# Editing a nanobody against sigma-70 region 4

The target is an RNA polymerase sigma-70 region 4 domain-containing protein from Campylobacterales.

Target sequence: MNYRKEVRSLIEKLVGDLKEEEALIEALKRKLTKKEFKVFVAQGNGLSKEDIAKEVRIELDRVEEVLKALKKKINQEKIKKELCE

Starting nanobody, numbered sequentially along the chain: QVQLVESGGGLVQAGDSLRLSCAASGRSLFDSAIGWFRQALGKEREFVAVINFLFDSTYYTDSVKGRFTISRDNAKNTVYLQMNSLKPEDTAVYYCARQPPFLRRLARRESAYDYWGQGTQVTVSS

A model of the two together, with the target as the first chain:
């Protein structure tokens, strides 16, 4: 999984450069909830929504809610500043 | 790149306990799974147990449930297989392996694992 690529795919407007992979991962862990981070990683590794629900231990219909919430969070200007150099 | 090194094998008597270690070097395992497989003389290699670092989930083959416990040390990038109540049929070379994206339905499939250790011999005498 390439974290820089996955984060870039979620950001609507990016000004500047994302942090290097390791620093980006640590920033994501600080800014996302544990469930948000697990769902983000699982999707980035190509798990289906059904498999994500099973592995994260959440309801299937809640997987989409978590994905929407983390996308909204990552697109906040304050959060984007924390993900960039 | 990931390198895996098993240790802790040896000769023990039936009923004894033994703890195997799988030390990983290279990249972090935080988004991976580490599985243990074993191969007895003249047999196919078989799945034993797996731990997923991201989800903290574990999975065991039926013949070892209740006797074996897979665990990890977050600080040391190391996975352990605690083997209690050992039986002669547990005699095998034990291998650890990495599954980069963990897929539970593929936990038993050798082809889902991209890096393998060299193995450590466990021999259980009666």
């Amino acid at each position: 999984m390439n974290y820089r690529k996955e984060v870039r795919s979620l950001i609507e407007k990016l000004v500047g450069d994302l942090k290097e992979e390791e620093a980006l991962i640590e920033a994501l862990k600080r800014k996302l909830t544990k469930k948000e981070f697990k769902v983000f990683v699982a999707q980035g590794n190509g798990l289906s929504k059904e498999d994500i629900a099973k592995e994260v231990r959440i309801e299937l219909d809640r997987v989409e809610e978590v994905l929407k919430a983390l996308k909204k969070k990552i697109n906040q200007e304050k959060i984007k500043k924390e993900l960039c150099e | 790149q990931v390198q895996l090194v098993e240790s802790g094998g040896g000769l023990v008597q039936a009923g004894d306990s033994l703890r195997l270690s799988c030390a990983a070097s290279g990249r972090s395992l935080f988004d991976s799974a580490i599985g243990w497989f074993r191969q007895a003389l003249g047999k196919e290699r078989e799945f034993v147990a797996v731990i997923n670092f991201l989800f903290d989930s574990t999975y065991y083959t039926d013949s070892v449930k209740g006797r074996f416990t897979i665990s990890r040390d977050n600080a040391k990038n190391t996975v352990y297989l605690q083997m209690n109540s050992l039986k002669p049929e547990d005699t095998a070379v034990y291998y650890c392996a990495r599954q980069p994206p963990f897929l539970r339905r593929l936990a038993r499939r050798e082809s889902a694992y991209d890096y393998w250790g060299q193995g450590t011999q466990v021999t259980v005498s009666s």

Every structure and every shift in binding described here is a computed prediction rather than a measurement.

## 1. Positions 31 and 103

Is changing the binder's aspartate 31 to serine and leucine 103 to glutamate expected to enhance or reduce affinity? Asp31 grazes target Tyr3 and Val41, while Leu103 rests on target Leu47.

It is expected to reduce it, and the variant has no reliable pose. A charge beside Leu47 may spoil a hydrophobic contact, though either change could be responsible.

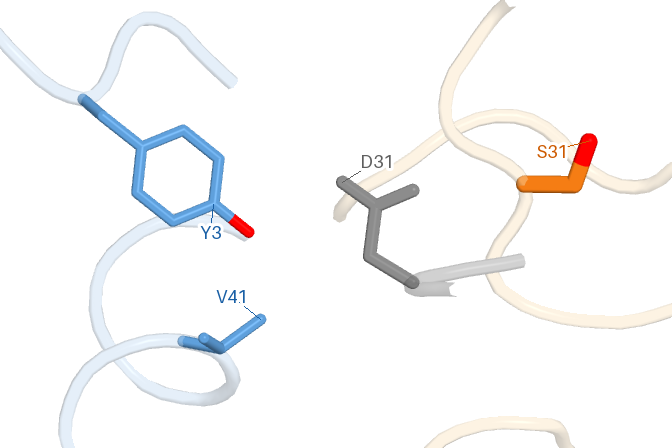
Aspartate 31 (gray) to serine (orange), laid onto the parent's pose, with target Tyr3 and Val41 in blue. The close-ups each come from a single predicted structure, whose polar contacts are dashed; some don't hold up in repeat predictions, and the text doesn't count them.

## 2. Positions 55 and 57

Is predicted binding gained or reduced on changing phenylalanine 55 to valine and serine 57 to threonine? Phe55 nestles among target Lys38, Ala42, Glu55 and Val56, and Ser57 brushes target Glu55 and Arg57.

Predicted binding is reduced, and the binder's placement becomes uncertain. Valine is probably too small to fill the ring's space.

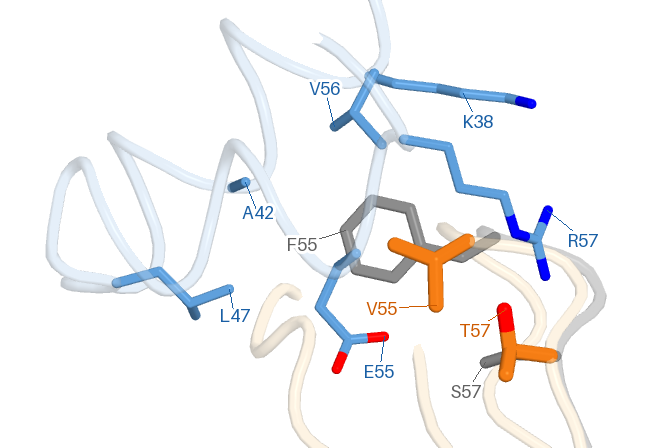
Phenylalanine 55 to valine and serine 57 to threonine on the parent's pose, near target Lys38, Ala42, Glu55 and Arg57.

## 3. Positions 55 and 101

What happens to affinity on changing phenylalanine 55 to leucine and proline 101 to lysine? Phe55 occupies that same niche, and Pro101 just reaches target Asn45.

Predicted affinity falls, with no convincing pose. Leucine is hydrophobic but may be a poor substitute for a flat ring, or the new lysine may be at fault.

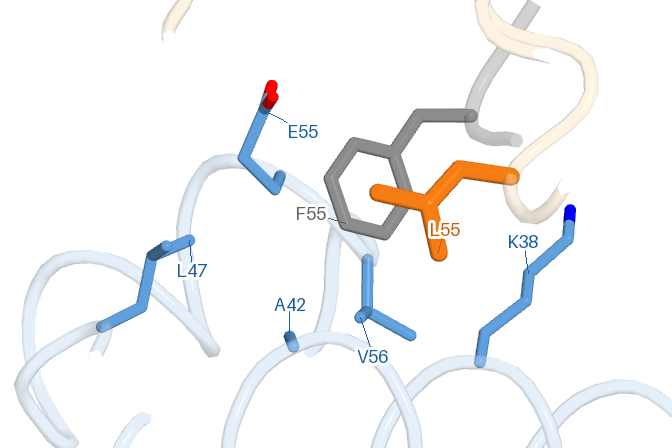
Phenylalanine 55 to leucine among target Lys38, Ala42, Leu47, Glu55 and Val56.

## 4. Position 107

Should changing alanine 107 to tyrosine strengthen or weaken binding? Ala107, in the binder's CDR3 loop, has no lasting contact with the target.

Binding is expected to weaken, and the complex cannot be modelled with confidence. The contacts do not explain why.

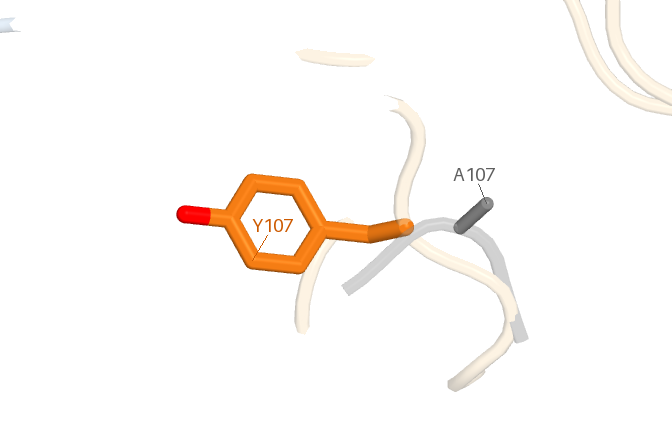
Alanine 107 to tyrosine on the parent's pose, with no target residue close enough to draw.

## 5. Position 54

Is binding gained or lost by changing leucine 54 to tyrosine? This CDR2 leucine lies against target Phe37, Lys38 and Val41.

The prediction is a loss, with no settled pose. Because the change comes alone, it suggests that this largely nonpolar patch has trouble accommodating a bigger ring with a polar tip.

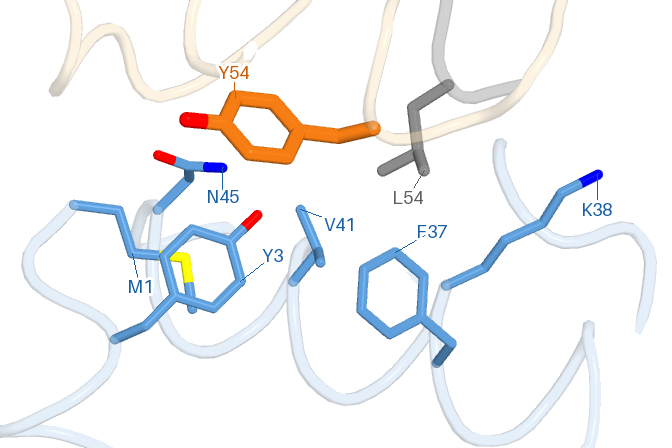
Leucine 54 to tyrosine, with target residues including Phe37, Lys38 and Val41.

## 6. Positions 54 and 55

How does affinity respond to changing leucine 54 to methionine and phenylalanine 55 to tyrosine? Together, these neighbours cover the target helix around Phe37, Lys38, Val41 and Ala42.

Computed affinity falls, and no dependable pose emerges. Both changes are conservative, which hints that at least one site is particular about shape or polarity.

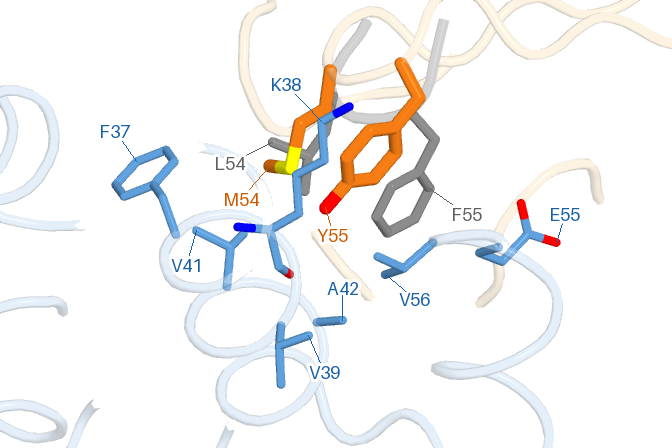
Leucine 54 to methionine and phenylalanine 55 to tyrosine on the parent's pose, near target Phe37, Lys38, Val41 and Ala42.

## 7. Positions 31 and 54

Would changing aspartate 31 to phenylalanine and leucine 54 to histidine enhance or reduce affinity? Asp31 skims target Tyr3 and Val41, while Leu54 meets target Phe37, Lys38 and Val41.

The pair is expected to reduce it, and the pose is uncertain. Histidine may be too polar for leucine's patch, although the new phenylalanine could also contribute. The starting design remains the parent sequence.

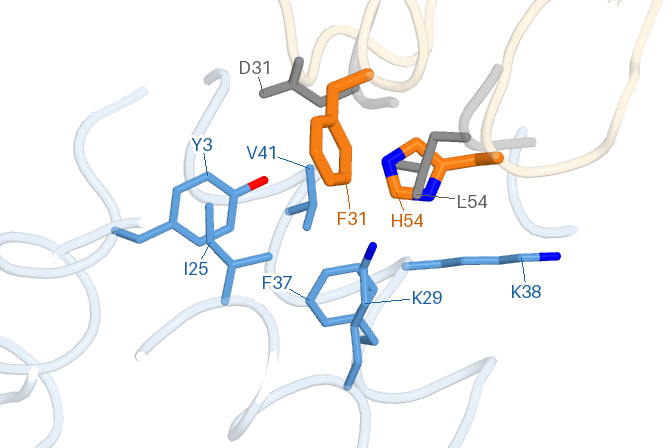
Aspartate 31 to phenylalanine and leucine 54 to histidine on the parent's pose, near target Tyr3, Phe37 and Val41.

## 8. Position 104

Is binding gained or reduced on changing arginine 104 to proline? Arg104, in CDR3, makes only glancing contact with target Glu55.

The predicted gain is large, and this variant becomes the parent sequence. Pro104 settles against target Leu47, Asp51 and Glu55, and the pose shifts. Binder Phe55 now reaches target Leu47 and binder Tyr59 hydrogen-bonds to target Glu55, while binder Leu54 leaves target Phe37. Proline restricts the backbone, so it may hold the loop in a shape that fits this surface while adding a compact ring to the interface.

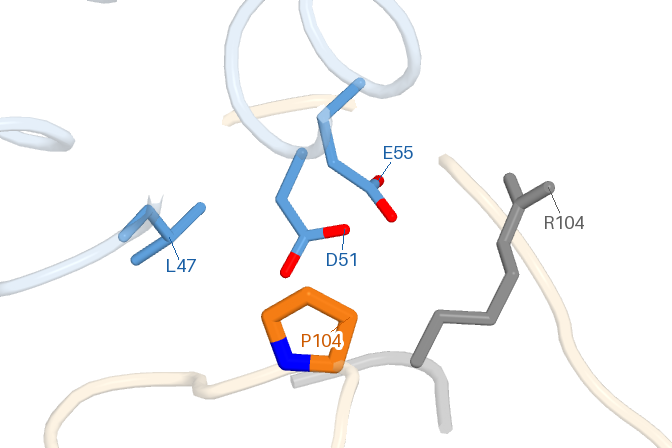
Arginine 104 to proline beside target Leu47, Asp51 and Glu55.

## 9. Position 30

What happens to affinity on changing phenylalanine 30 to methionine? In the new parent sequence, this CDR1 ring touches target Tyr3, Ile25 and Phe37.

Predicted affinity holds about steady, and the change is not kept. Met30 retains only the Phe37 contact, so a sizeable hydrophobic side chain may be enough here.

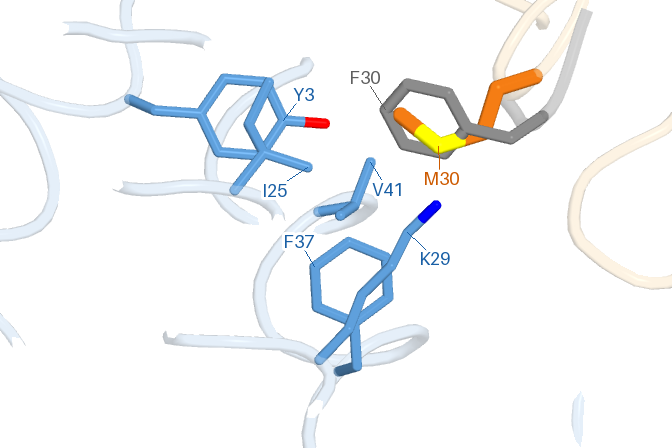
Phenylalanine 30 to methionine near target Tyr3, Ile25, Lys29 and Phe37.

## 10. Positions 101 and 109

Is changing proline 101 to leucine and arginine 109 to leucine likely to enhance or reduce affinity? Pro101 now sits against target Asn45, and Arg109 has no consistent target contact.

It is expected to enhance it, and both changes join the parent sequence. Leu101 meets target Met1, while Leu109 stays off the interface. Binder Asp31 gains a hydrogen bond to target Tyr3, and binder Leu54 returns to target Phe37. In exchange, binder Phe30 loses target Tyr3 and binder Phe55 loses target Leu47. The new hydrophobic contact may help reseat the binder, but neither change can take sole credit.

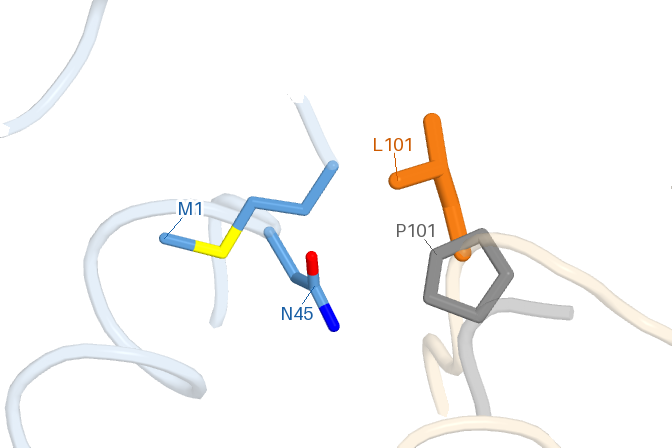
Proline 101 to leucine with target Met1 and Asn45.

## 11. Position 57

Is binding gained or reduced by changing serine 57 to aspartate? Ser57 now hydrogen-bonds to target Glu55.

Predicted binding is sharply reduced, leaving no trustworthy pose. The likely reason is that a hydrogen-bond donor gives way to a negative charge, which the target's glutamate would repel.

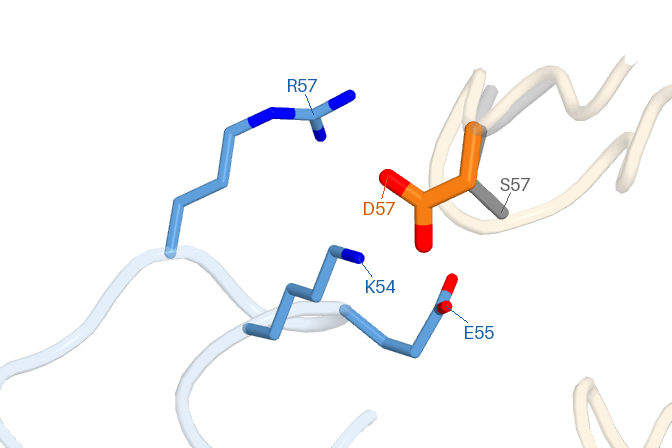
Serine 57 to aspartate on the parent's pose, beside target Lys54, Glu55 and Arg57.

## 12. Positions 54 and 103

Where does affinity go on changing leucine 54 to isoleucine and leucine 103 to glycine? Leu54 contacts target Phe37, Lys38 and Val41, and Leu103 covers target Gly46 and Leu47.

Modelled affinity falls steeply. Ile54 keeps only Val41, Gly103 merely brushes target Leu47 and Glu55, and binder Pro104 loses target Leu47. Thinner packing at both sites probably matters, and glycine may also loosen the loop.

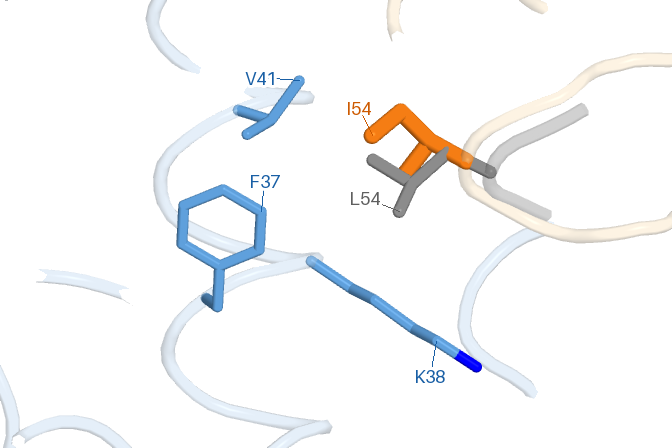
Leucine 54 to isoleucine with target Phe37, Lys38 and Val41.

## 13. Positions 99 and 107

Should changing glutamine 99 to leucine and alanine 107 to tyrosine raise or lower affinity? Neither CDR3 residue touches the target consistently.

Affinity is expected to rise, and both changes enter the parent sequence. The new side chains also lack steady target contacts. Elsewhere, binder Tyr59 comes against target Lys54 and the backbone of binder Phe102 hydrogen-bonds to target Asn45, while binder Pro104 loses target Leu47 and Asp51.

The effect is presumably indirect, through loop shape. Tyr107 alone lowers predicted binding in variant 4, so the difference may lie in Leu99 or in the changes adopted since.

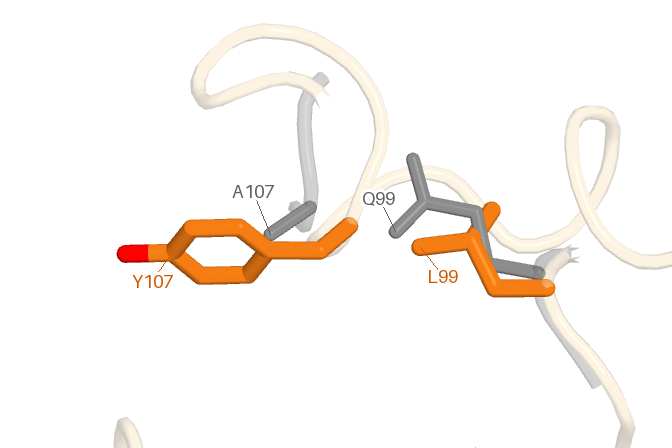
Glutamine 99 to leucine and alanine 107 to tyrosine, with no target residue close enough to draw.

## 14. Positions 59 and 101

Is binding gained or lost on changing tyrosine 59 to asparagine and leucine 101 to glutamate? Tyr59 lies along target Lys54 and Glu55, hydrogen-bonding to the latter, and Leu101 now rests on target Asn45.

The predicted loss is large, and the binder cannot be placed reliably. Asparagine may be too short to replace tyrosine, and glutamate puts a charge where a nonpolar side chain sat.

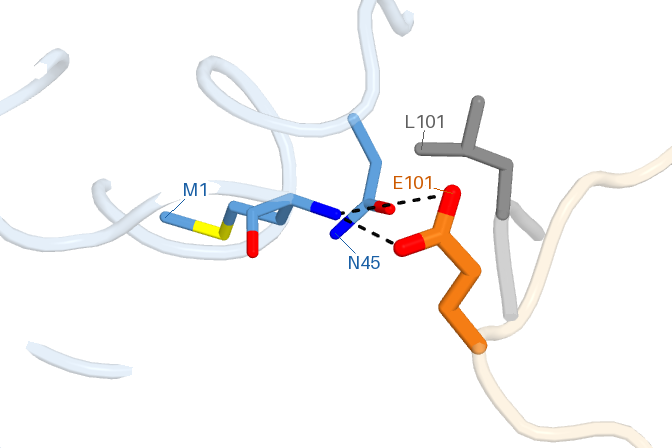
Leucine 101 to glutamate near target Met1 and Asn45.

## 15. Positions 102 and 103

What does changing phenylalanine 102 to tyrosine and leucine 103 to valine do to affinity? Phe102 touches target Glu55 and bonds through its backbone to target Asn45, while Leu103 covers target Gly46 and Leu47.

Predicted affinity drops sharply. Tyr102 adds a hydrogen bond to Glu55 but loses the one to Asn45, which Val103 only grazes. Binder Pro104 regains target Leu47 and Asp51, but binder Tyr59 no longer packs against target Lys54 and Glu55. The lost contacts seem to outweigh the new ones.

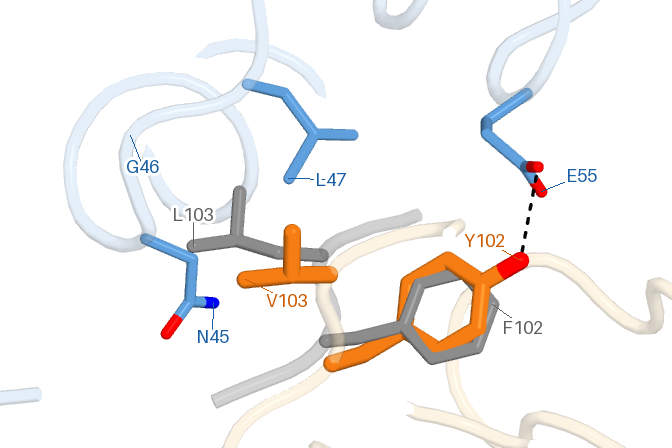
Phenylalanine 102 to tyrosine and leucine 103 to valine, with target Asn45, Gly46, Leu47 and Glu55.

## 16. Positions 99 and 101

Would changing leucine 99 to glutamate and leucine 101 back to proline enhance or reduce affinity? Leu99 has no stable target contact, while Leu101 meets target Asn45.

A large reduction is expected, with no well-defined pose. Earlier parent sequences accommodate Pro101, so the new charge may be disturbing CDR3, though the two effects cannot be separated.

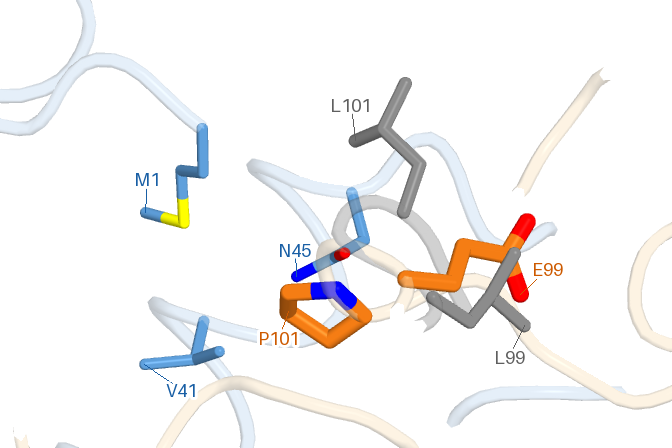
Leucine 99 to glutamate and leucine 101 to proline on the parent's pose, with target Met1, Val41 and Asn45.

## 17. Positions 57 and 103

Is binding gained or reduced on changing serine 57 to threonine and leucine 103 to valine? Ser57 hydrogen-bonds to target Glu55, and Leu103 lies over target Gly46 and Leu47.

Computed binding is greatly reduced. Thr57 keeps the bond and packs against Glu55, but Val103 scarcely reaches target Asn45 and Leu47. Binder Leu101 and Phe102 lose their hold on target Asn45, although binder Pro104 recovers target Leu47 and Asp51. As in variant 15, the shorter valine is the main suspect, but it is never tested alone.

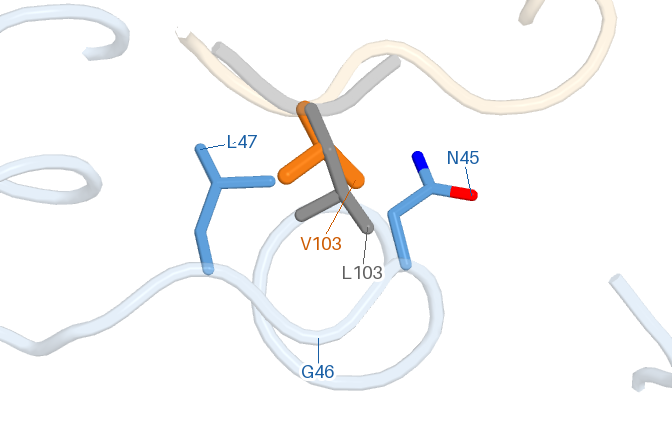
Leucine 103 to valine beside target Asn45, Gly46 and Leu47.

## 18. Positions 30 and 99

What happens to affinity on changing phenylalanine 30 to serine and leucine 99 to asparagine? Phe30 sits against target Ile25, Lys29 and Phe37, and Leu99 remains off the interface.

Predicted affinity falls a long way. Ser30 only skims Lys29, and Asn99 makes no steady target contact. Binder Asp31 loses its bond to target Tyr3 and binder Tyr59 loses its packing, although binder Phe102 picks up target Val41 and Asn45. Serine probably leaves a hydrophobic patch uncovered, and Asn99 may alter the loop.

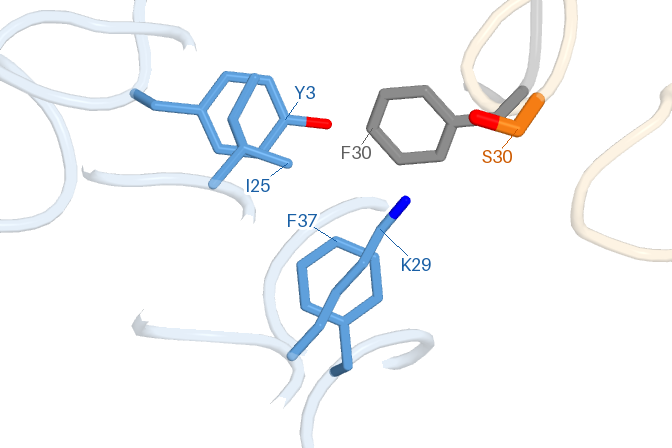
Phenylalanine 30 to serine with target Tyr3, Ile25, Lys29 and Phe37.

## What this target wants from a binder

The best design is variant 13, predicted to bind far better than the start. It carries glutamine 99 to leucine, proline 101 to leucine, arginine 104 to proline, alanine 107 to tyrosine and arginine 109 to leucine.

Final sequence: QVQLVESGGGLVQAGDSLRLSCAASGRSLFDSAIGWFRQALGKEREFVAVINFLFDSTYYTDSVKGRFTISRDNAKNTVYLQMNSLKPEDTAVYYCARLPLFLPRLYRLESAYDYWGQGTQVTVSS

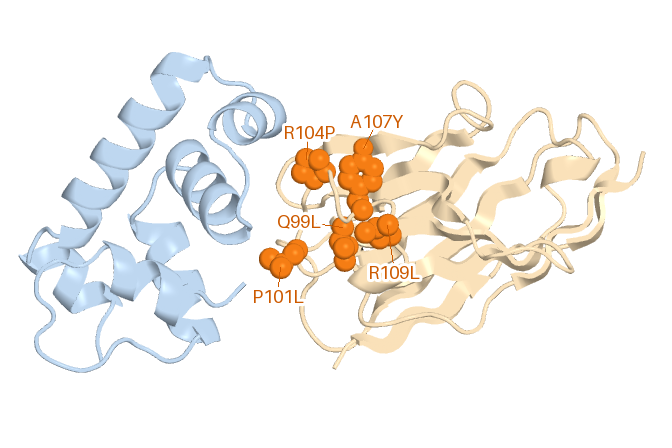
The final complex, with the target pale blue, the binder pale orange and side chains that differ from the start as orange spheres.

The predictions favor well-fitted hydrophobic side chains from all three binder loops. Phe30 covers target Ile25, Lys29 and Phe37, and methionine is tolerated there in an earlier parent sequence. Binder Leu54 and Phe55 cover the target helix from Phe37 to Ala42, and binder Leu103 lies on the target loop at Gly46 and Leu47.

Around this core, they favor neutral hydroxyl groups, from binder Ser57 and Tyr59, facing target Glu55. Further modelled hydrogen bonds link binder Asp31 to target Tyr3, the backbone of binder Phe102 to target Asn45, and the backbones of binder Phe55 and Asp56 to target Arg57. In CDR3, proline at 104 gives the clearest predicted gain. Leucines at 99, 101 and 109 and tyrosine at 107 are supported only as parts of pairs, and only Leu101 steadily touches the target.

The predictions argue most directly against aspartate at binder position 57 and tyrosine at 54. With less certainty, since the changes come in pairs, they also discourage shrinking the side chains at 30, 55, 59 or 103, reshaping the Leu54 and Phe55 pair, and placing glutamate at 99, 101 or 103.